Side-chain edits in a nanobody against a DUF86 domain-containing protein

The target was a DUF86 domain-containing protein, with this sequence: MKDIKPFLRHIIDECEYLENASRNLEFEQFIKDETLKRAFVRSLEIIGEAAKNIPDDIKNKYKHIPWKQIAGLRDVLIHKYFGVDYKNVWKIVKEDIPKLKEDISKILEGLK

The starting nanobody, numbered sequentially along its chain, was: EVQLVESGGGLVQAGGSLRLSCVASGITIKNHNLAWYRQPPGNERDWVATIMNGMTEYADSVKGRFTVSRDNAKNTLYLQMNSLEPEDTATYYCWDGDIDIWGQGTLVTVSS

Folding the sequences together gives this model.
């Protein structure tokens, strides 16, 4: 059996970074900070890549998680011709990342 | 008592539209991952759509025709179904994946 725990931990670690870095941050501060903008995009890319490595049998057990959308985060956020949609990056970090961390943590705990 | 109650099903001609509602009581669905499933007559229950806070995912068979949404203030999950086809005939169920509860279902019949 493929060990998936490292991929789950990668997702959790990146979610923790995103939560911590955005906790007391406003959008107006985020959009002006070139380092944070790049860091947030990179963390979302790492989350998406790790999600691609989660086997279908696990994904089928946790169908309430939108695995395809998570795996495709890079493609949603980065357009070849238009650059990065940082408003959408911010929205995902504030609205979806805390819930994703909770959901992935439950999967990891269930593997003990 | 925690309940999910679907409504809005009925008889509709092919090409028509329906909007299904799923009203939750006894819990607040904010931050829960929610989904729609359907069970065609004599068949197994099939996944239709999932909604996390800002992310949605659809089965290939309904992509572009169906839209899942939620109104947290009304504690309600919706499924807008457009361009209905006879193969969409099924009992439609809402599901709260965070607490693993199902609604009772609402029947949709699409006539040719």
């Amino acid at each position: 059996m493929k060990d998936i725990k490292p991929f789950l931990r990668h997702i959790i670690d990146e979610c923790e970074y995103l939560e911590n870095a955005s906790r007391n941050l406003e959008f107006e501060q985020f959009i002006k900070d070139e380092t944070l903008k790049r860091a947030f995009v990179r963390s979302l890319e790492i989350i998406g890549e790790a999600a691609k490595n989660i086997p279908d049998d696990i994904k089928n057990k946790y169908k309430h998680i939108p695995w395809k959308q998570i795996a495709g985060l890079r493609d949603v956020l980065i357009h070849k011709y238009f650059g990065v949609d940082y408003k959408n990056v911010w929205k995902i970090v504030k609205e979806d990342i805390p819930k994703l961390k909770e959901d992935i943590s439950k999967i990891l705990e269930g593997l003990k | 008592e925690v309940q999910l109650v679907e409504s809005g099903g009925g008889l509709v001609q092919a090409g028509g539209s329906l909007r299904l509602s799923c009203v939750a009581s006894g819990i607040t669905i904010k931050n829960h991952n929610l989904a729609w499933y359907r069970q065609p007559p004599g068949n197994e229950r099939d996944w239709v759509a999932t909604i996390m806070n800002g992310m949605t995912e659809y089965a290939d068979s309904v992509k572009g025709r169906f839209t899942v949404s939620r109104d947290n203030a009304k504690n309600t999950l919706y499924l807008q179904m457009n361009s209905l086809e006879p193969e969409d005939t099924a009992t439609y169920y809402c599901w709260d994946g965070d607490i693993d509860i199902w609604g009772q279902g609402t029947l949709v019949t699409v006539s040719s």

All structures and effects on binding were computed estimates, and none was tested by experiment.

The first variant made the edit H32N in the binder's CDR1 loop, where the histidine had only grazed target K99. The edit was predicted to impair binding severely, and the starting design was kept. No reliable pose emerged from which to read the asparagine's contacts. So faint an original contact did not explain the loss, although the histidine ring may have helped to shape the loop.

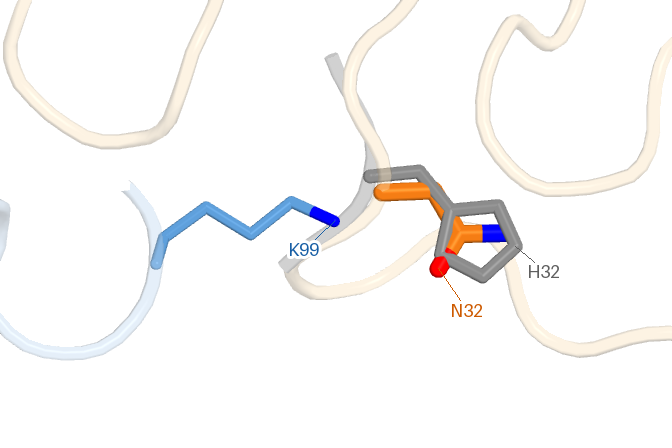
The H32N edit beside target K99, with the old side chain in gray, the new one in orange and the target residue in blue. Each close-up shows one of several predicted models, with close polar atoms joined by dashes; the discussion ignores those that don't recur across predictions.

At the same position, H32Y exchanged the histidine at the edge of target K99 for a larger aromatic ring. This variant came out behind the starting design in the prediction, and its placement on the target was uncertain. Tyrosine cost less than asparagine had, which suggested that a flat ring supplied part of what histidine offered.

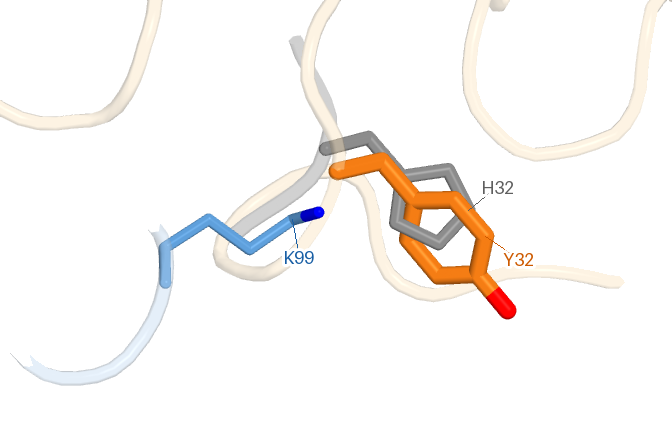
Binder edit H32Y, shown with target K99.

T50Y changed a CDR2 threonine that hydrogen-bonded to the backbone of target K63 and rested against target H64. Binding was predicted to weaken greatly, and the edit was dropped. The variant could not be placed with confidence, so the reason had to be inferred. Threonine holds its hydroxyl close to the main chain, whereas tyrosine carries it at the far end of a rigid ring. Tyrosine probably could neither reproduce the bond nor fit so close to the target loop.

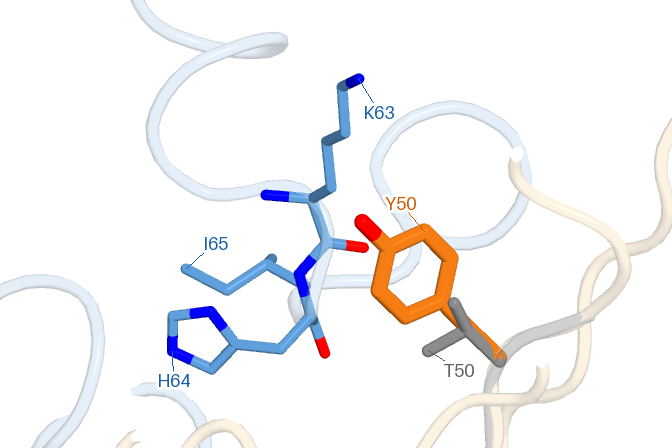
T50Y laid onto the earlier design's pose, with target K63, H64 and I65.

In CDR1, N31R put a long, positively charged arginine in place of an asparagine that lightly brushed target K99. The prediction put this variant behind the starting design and gave it no dependable pose. Repulsion from the target lysine was one possibility, but the acidic target E102 was also nearby, and the contacts did not settle the cause.

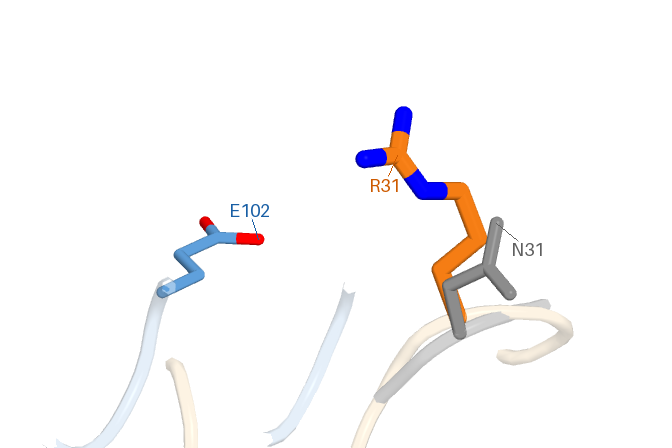
Binder edit N31R, shown with target E102.

The edit M55V shortened a CDR2 methionine that lay against target P66 and D96. It was predicted to impair binding by a wide margin, so methionine stayed. Where the valine would sit remained unresolved. Both residues are hydrophobic, but methionine is long and can bend to follow a surface, while valine branches right beside the backbone. Reach and shape therefore seemed to matter here beyond hydrophobicity alone.

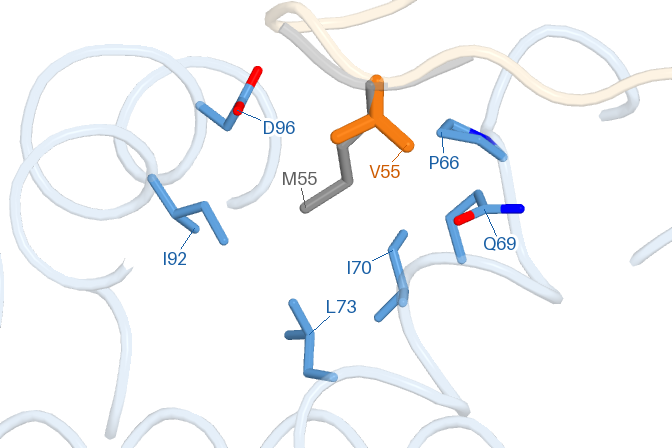
M55V superimposed on the earlier design's pose, among target P66, Q69, I70, L73, I92 and D96.

N53L replaced a CDR2 asparagine whose side chain hydrogen-bonded to the backbone of target E95. The variant fell far behind the starting design in the prediction, with no trustworthy arrangement of the complex. Leucine is roughly similar to asparagine in shape, but its side chain cannot form hydrogen bonds. It probably removed a polar link to the target helix and left a greasy group facing the backbone.

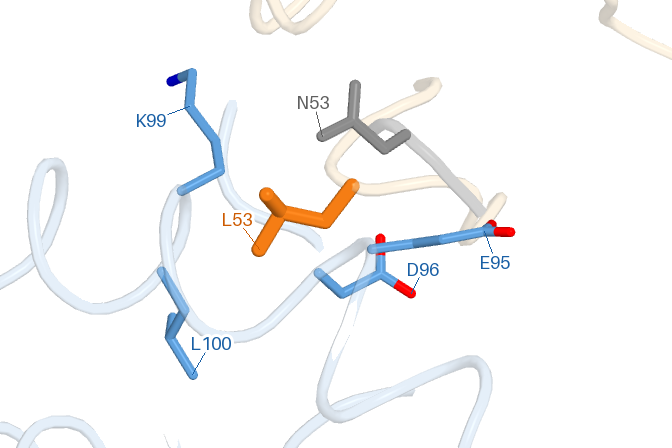
N53L overlaid on the earlier design's pose, with target E95, D96, K99 and L100.

With N31Y, the binder asparagine that skimmed target K99 became a bulky, uncharged tyrosine. This was predicted to weaken binding sharply, and the starting design remained the best design so far. No convincing pose was found. Since neutral tyrosine fared worse than arginine, charge repulsion could not account for both results. A need for a small polar residue in this part of the loop would fit both, though the contacts did not show one.

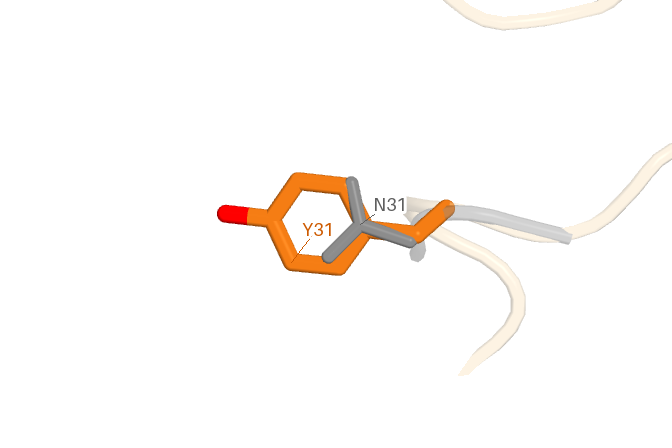
N31Y laid onto the earlier design's pose, with no target residue close enough to be drawn.

In CDR3, D98K reversed the charge of an aspartate that formed a salt bridge with target K99 but also lay near the like-charged target E102 and D103. Binding was predicted to be heavily impaired, and aspartate was retained. The lysine's contacts could not be established. Although a positive charge might have suited the acidic neighbors, the result suggested that pairing with target K99 mattered more, and that the edit had turned this attraction into repulsion.

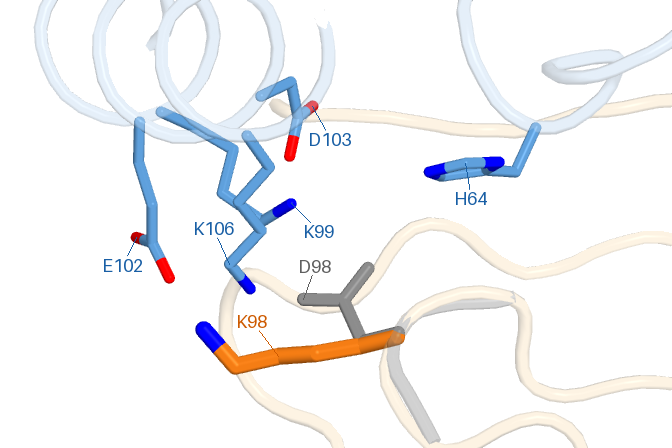
D98K placed on the earlier design's pose, with target H64, K99, E102, D103 and K106.

E57D kept the charge of a CDR2 residue while shortening it by one methylene group. The glutamate had lain against target P66, K68 and Q69 and hydrogen-bonded to the backbone of target W67 and K68. The edit was predicted to improve binding, and this variant became the best design so far.

The aspartate kept those backbone bonds and the contact with P66 and K68, and it traded packing against Q69 for a hydrogen bond to that residue's backbone. These target residues lay at the start of a helix, where exposed backbone NH groups welcome a carboxylate, and the shorter side chain probably capped them more neatly. Elsewhere, the backbone of binder N53 gained a hydrogen bond to target D96, binder M55 settled against target Q69 and I70, and binder D98 was no longer close to target E102. Some of the benefit may thus have come from a better seating of the whole loop.

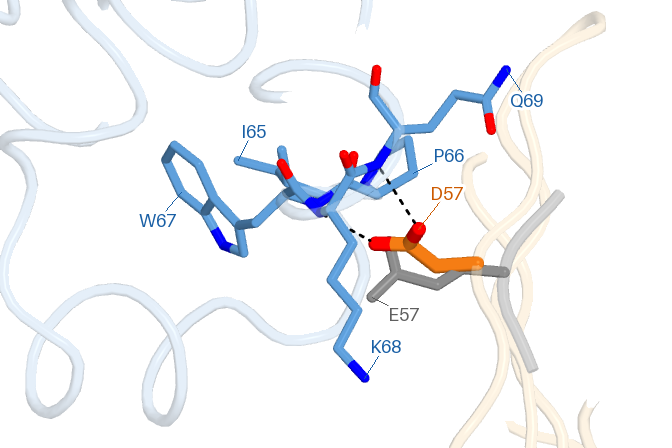
Binder edit E57D, shown with target I65, P66, W67, K68 and Q69.

With E57D carried forward, H32W introduced tryptophan at the CDR1 histidine that had only marginal contact with target K99. In the prediction it came out far behind the best design so far, and it lacked a well-defined pose. Asparagine, tyrosine and tryptophan had now all fallen short of histidine. Its particular size and polarity may have supported the binder's own structure, since its contact with the target explained little.

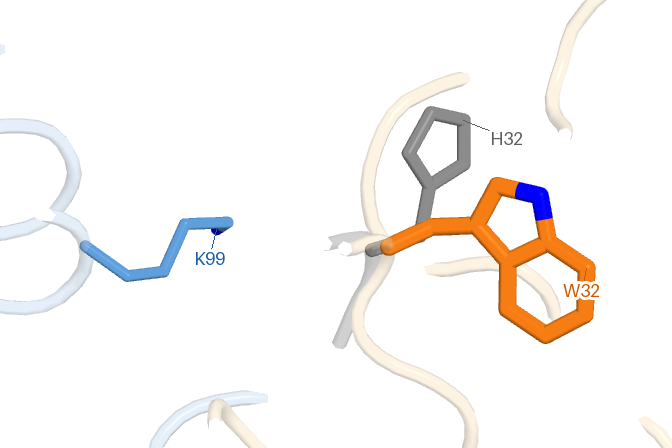
H32W superimposed on the earlier design's pose, beside target K99.

N33K altered a CDR1 asparagine that rested on target H64 and hydrogen-bonded to its backbone, as well as to target K99 and D103. The edit was predicted to weaken binding drastically and was not kept. The modeled complex was too uncertain to supply new contacts. An asparagine amide both donates and accepts hydrogen bonds, whereas the longer lysine side chain only donates. Lysine probably broke up this network while bringing a positive charge close to target K99.

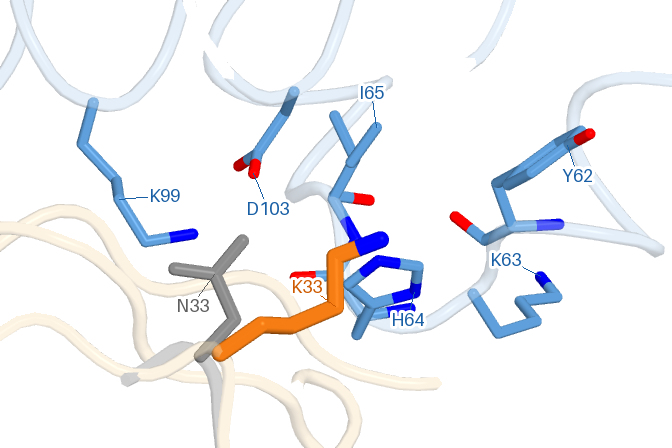
N33K overlaid on the earlier design's pose, with target Y62, K63, H64, I65, K99 and D103.

T56I substituted isoleucine for a CDR2 threonine that, in the best design so far, made only glancing contact with target P66 and Q69. Predicted binding was essentially unchanged, and threonine stayed. The isoleucine just brushed Q69, and binder framework residue W47 lost its contact with target K63. The side chain at position 56 seemed to contribute little to the interface, which would explain why another beta-branched residue was tolerated.

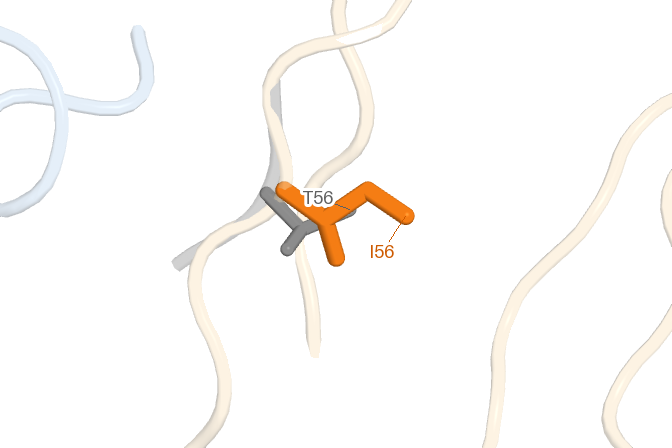
Binder edit T56I, with no target residue near enough to be drawn.

The edit W95N replaced a large CDR3 tryptophan, which leaned on target H64, with a small polar asparagine. This variant came out ahead in the prediction, and W95N joined E57D in the best design so far. The asparagine made no consistent contact with the target, so the contacts did not explain the gain. The tryptophan may have crowded its neighbors or constrained the loop. Either way, touching the target had not made it necessary.

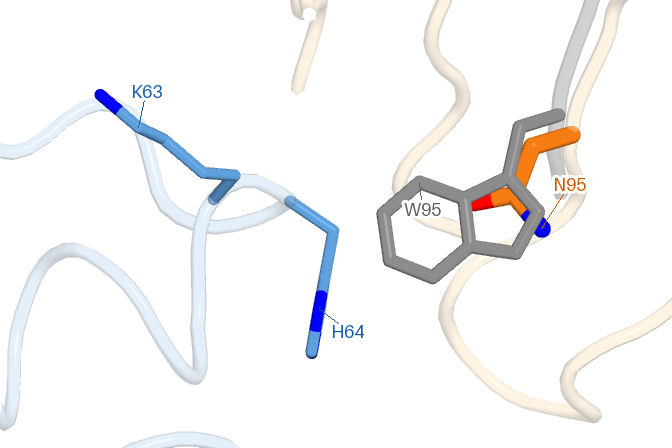
Binder edit W95N, shown with target K63 and H64.

G54S added a small side chain to a CDR2 glycine whose backbone hydrogen-bonded to target D96. It was predicted to strengthen binding and was carried forward with E57D and W95N. The serine preserved the backbone bond and also reached D96 with its hydroxyl. A short, neutral donor suits a nearby carboxylate, and the likely benefit was that it reinforced an existing contact while adding very little bulk.

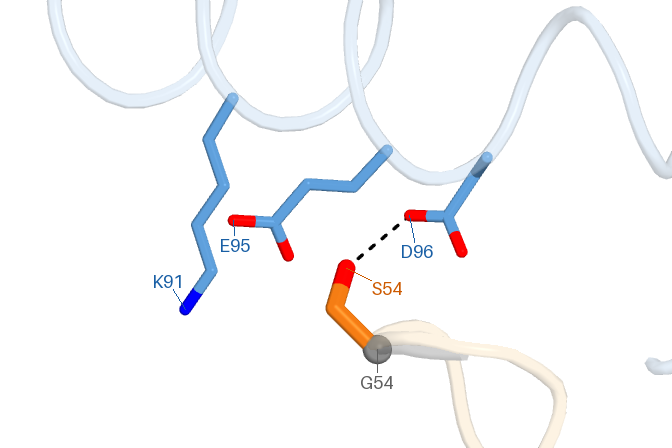
Binder edit G54S, shown with target K91, E95 and D96.

T50A trimmed the binder threonine that hydrogen-bonded to the backbone of target K63 and lay against target H64. The change was predicted to impair binding relative to the best design so far, and it was set aside. Alanine still touched H64 but had no hydroxyl to offer K63. Binder N33 and D57 also lost their bonds to the backbones of target H64 and Q69, respectively. Binder M55 gained contact with target I92 and a backbone hydrogen bond to target D96, apparently without making up the difference. Taken with T50Y, this suggested that the position needed a hydroxyl on a compact side chain.

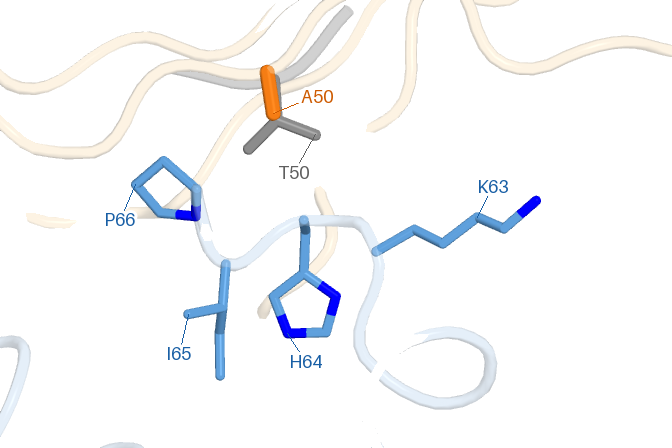
Binder edit T50A, shown with target K63, H64, I65 and P66.

S54D placed a negative charge where the binder's serine had bonded to target D96 through both backbone and side chain. The variant landed far behind the best design so far in the prediction, so serine was kept. The aspartate formed a salt bridge with target K91, but it lost the bonds to D96 and sat near the like-charged target E95. Binder N53 now bonded to D96 through its side chain instead of its backbone, while binder M52 and M55 lost contact with target D96 and I70, respectively. The acidic patch had accommodated neutral glycine and serine but probably repelled aspartate, unsettling the loop at a cost that the salt bridge could not repay.

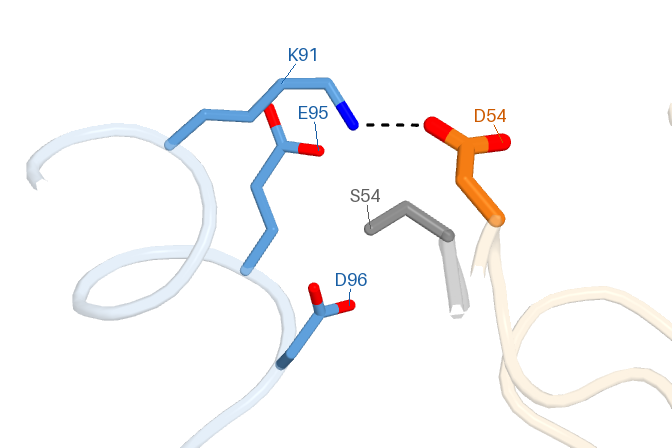
Binder edit S54D, shown with target K91, E95 and D96.

The best design overall combined G54S, E57D and W95N, and it came out far ahead of the starting design in the prediction. Its interface was modeled with confidence, and its sequence was: EVQLVESGGGLVQAGGSLRLSCVASGITIKNHNLAWYRQPPGNERDWVATIMNSMTDYADSVKGRFTVSRDNAKNTLYLQMNSLEPEDTATYYCNDGDIDIWGQGTLVTVSS

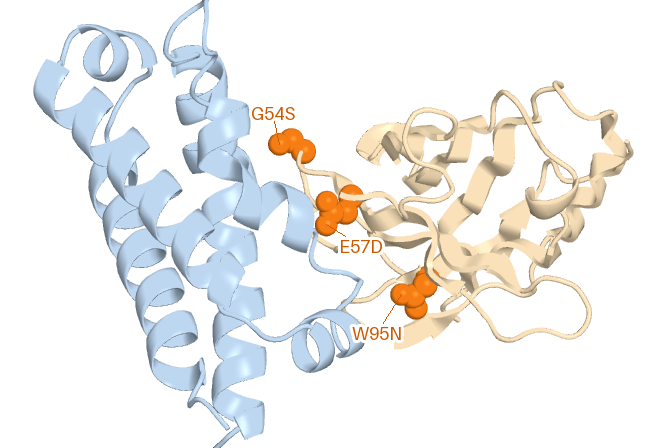
The whole final complex, with the target in pale blue, the binder in pale orange and the side chains that differ from the start as orange spheres.

Against this target, the predictions favored an interface carried largely by the binder's CDR2, with short polar side chains matched closely to their partners. These were aspartate at 57 for the backbone of target W67 through Q69, serine at 54 for target D96, asparagine at 53 for the backbone of target E95, and threonine at 50 for the backbone of target K63. Position 55 was better served by long, flexible methionine than by valine, lying across target P66, Q69, I70 and D96. Outside that loop, the predictions favored asparagine at binder position 33, linking target H64, K99 and D103, and a negative charge at 98 facing target K99, even with target E102 and D103 close by in the final complex. Binder M52 packed against target P66, D96, K99 and L100, binder W47 touched target K63, and binder Y58 and D60 engaged target K68, though none of these positions was varied.

The predictions disfavored a negative charge at binder position 54, lysine at 33 or 98, leucine at 53, and either a bulky ring or loss of the hydroxyl at 50. They also favored leaving binder N31 and H32 alone despite their faint contacts, while tolerating isoleucine at 56 and preferring a small asparagine to tryptophan at 95.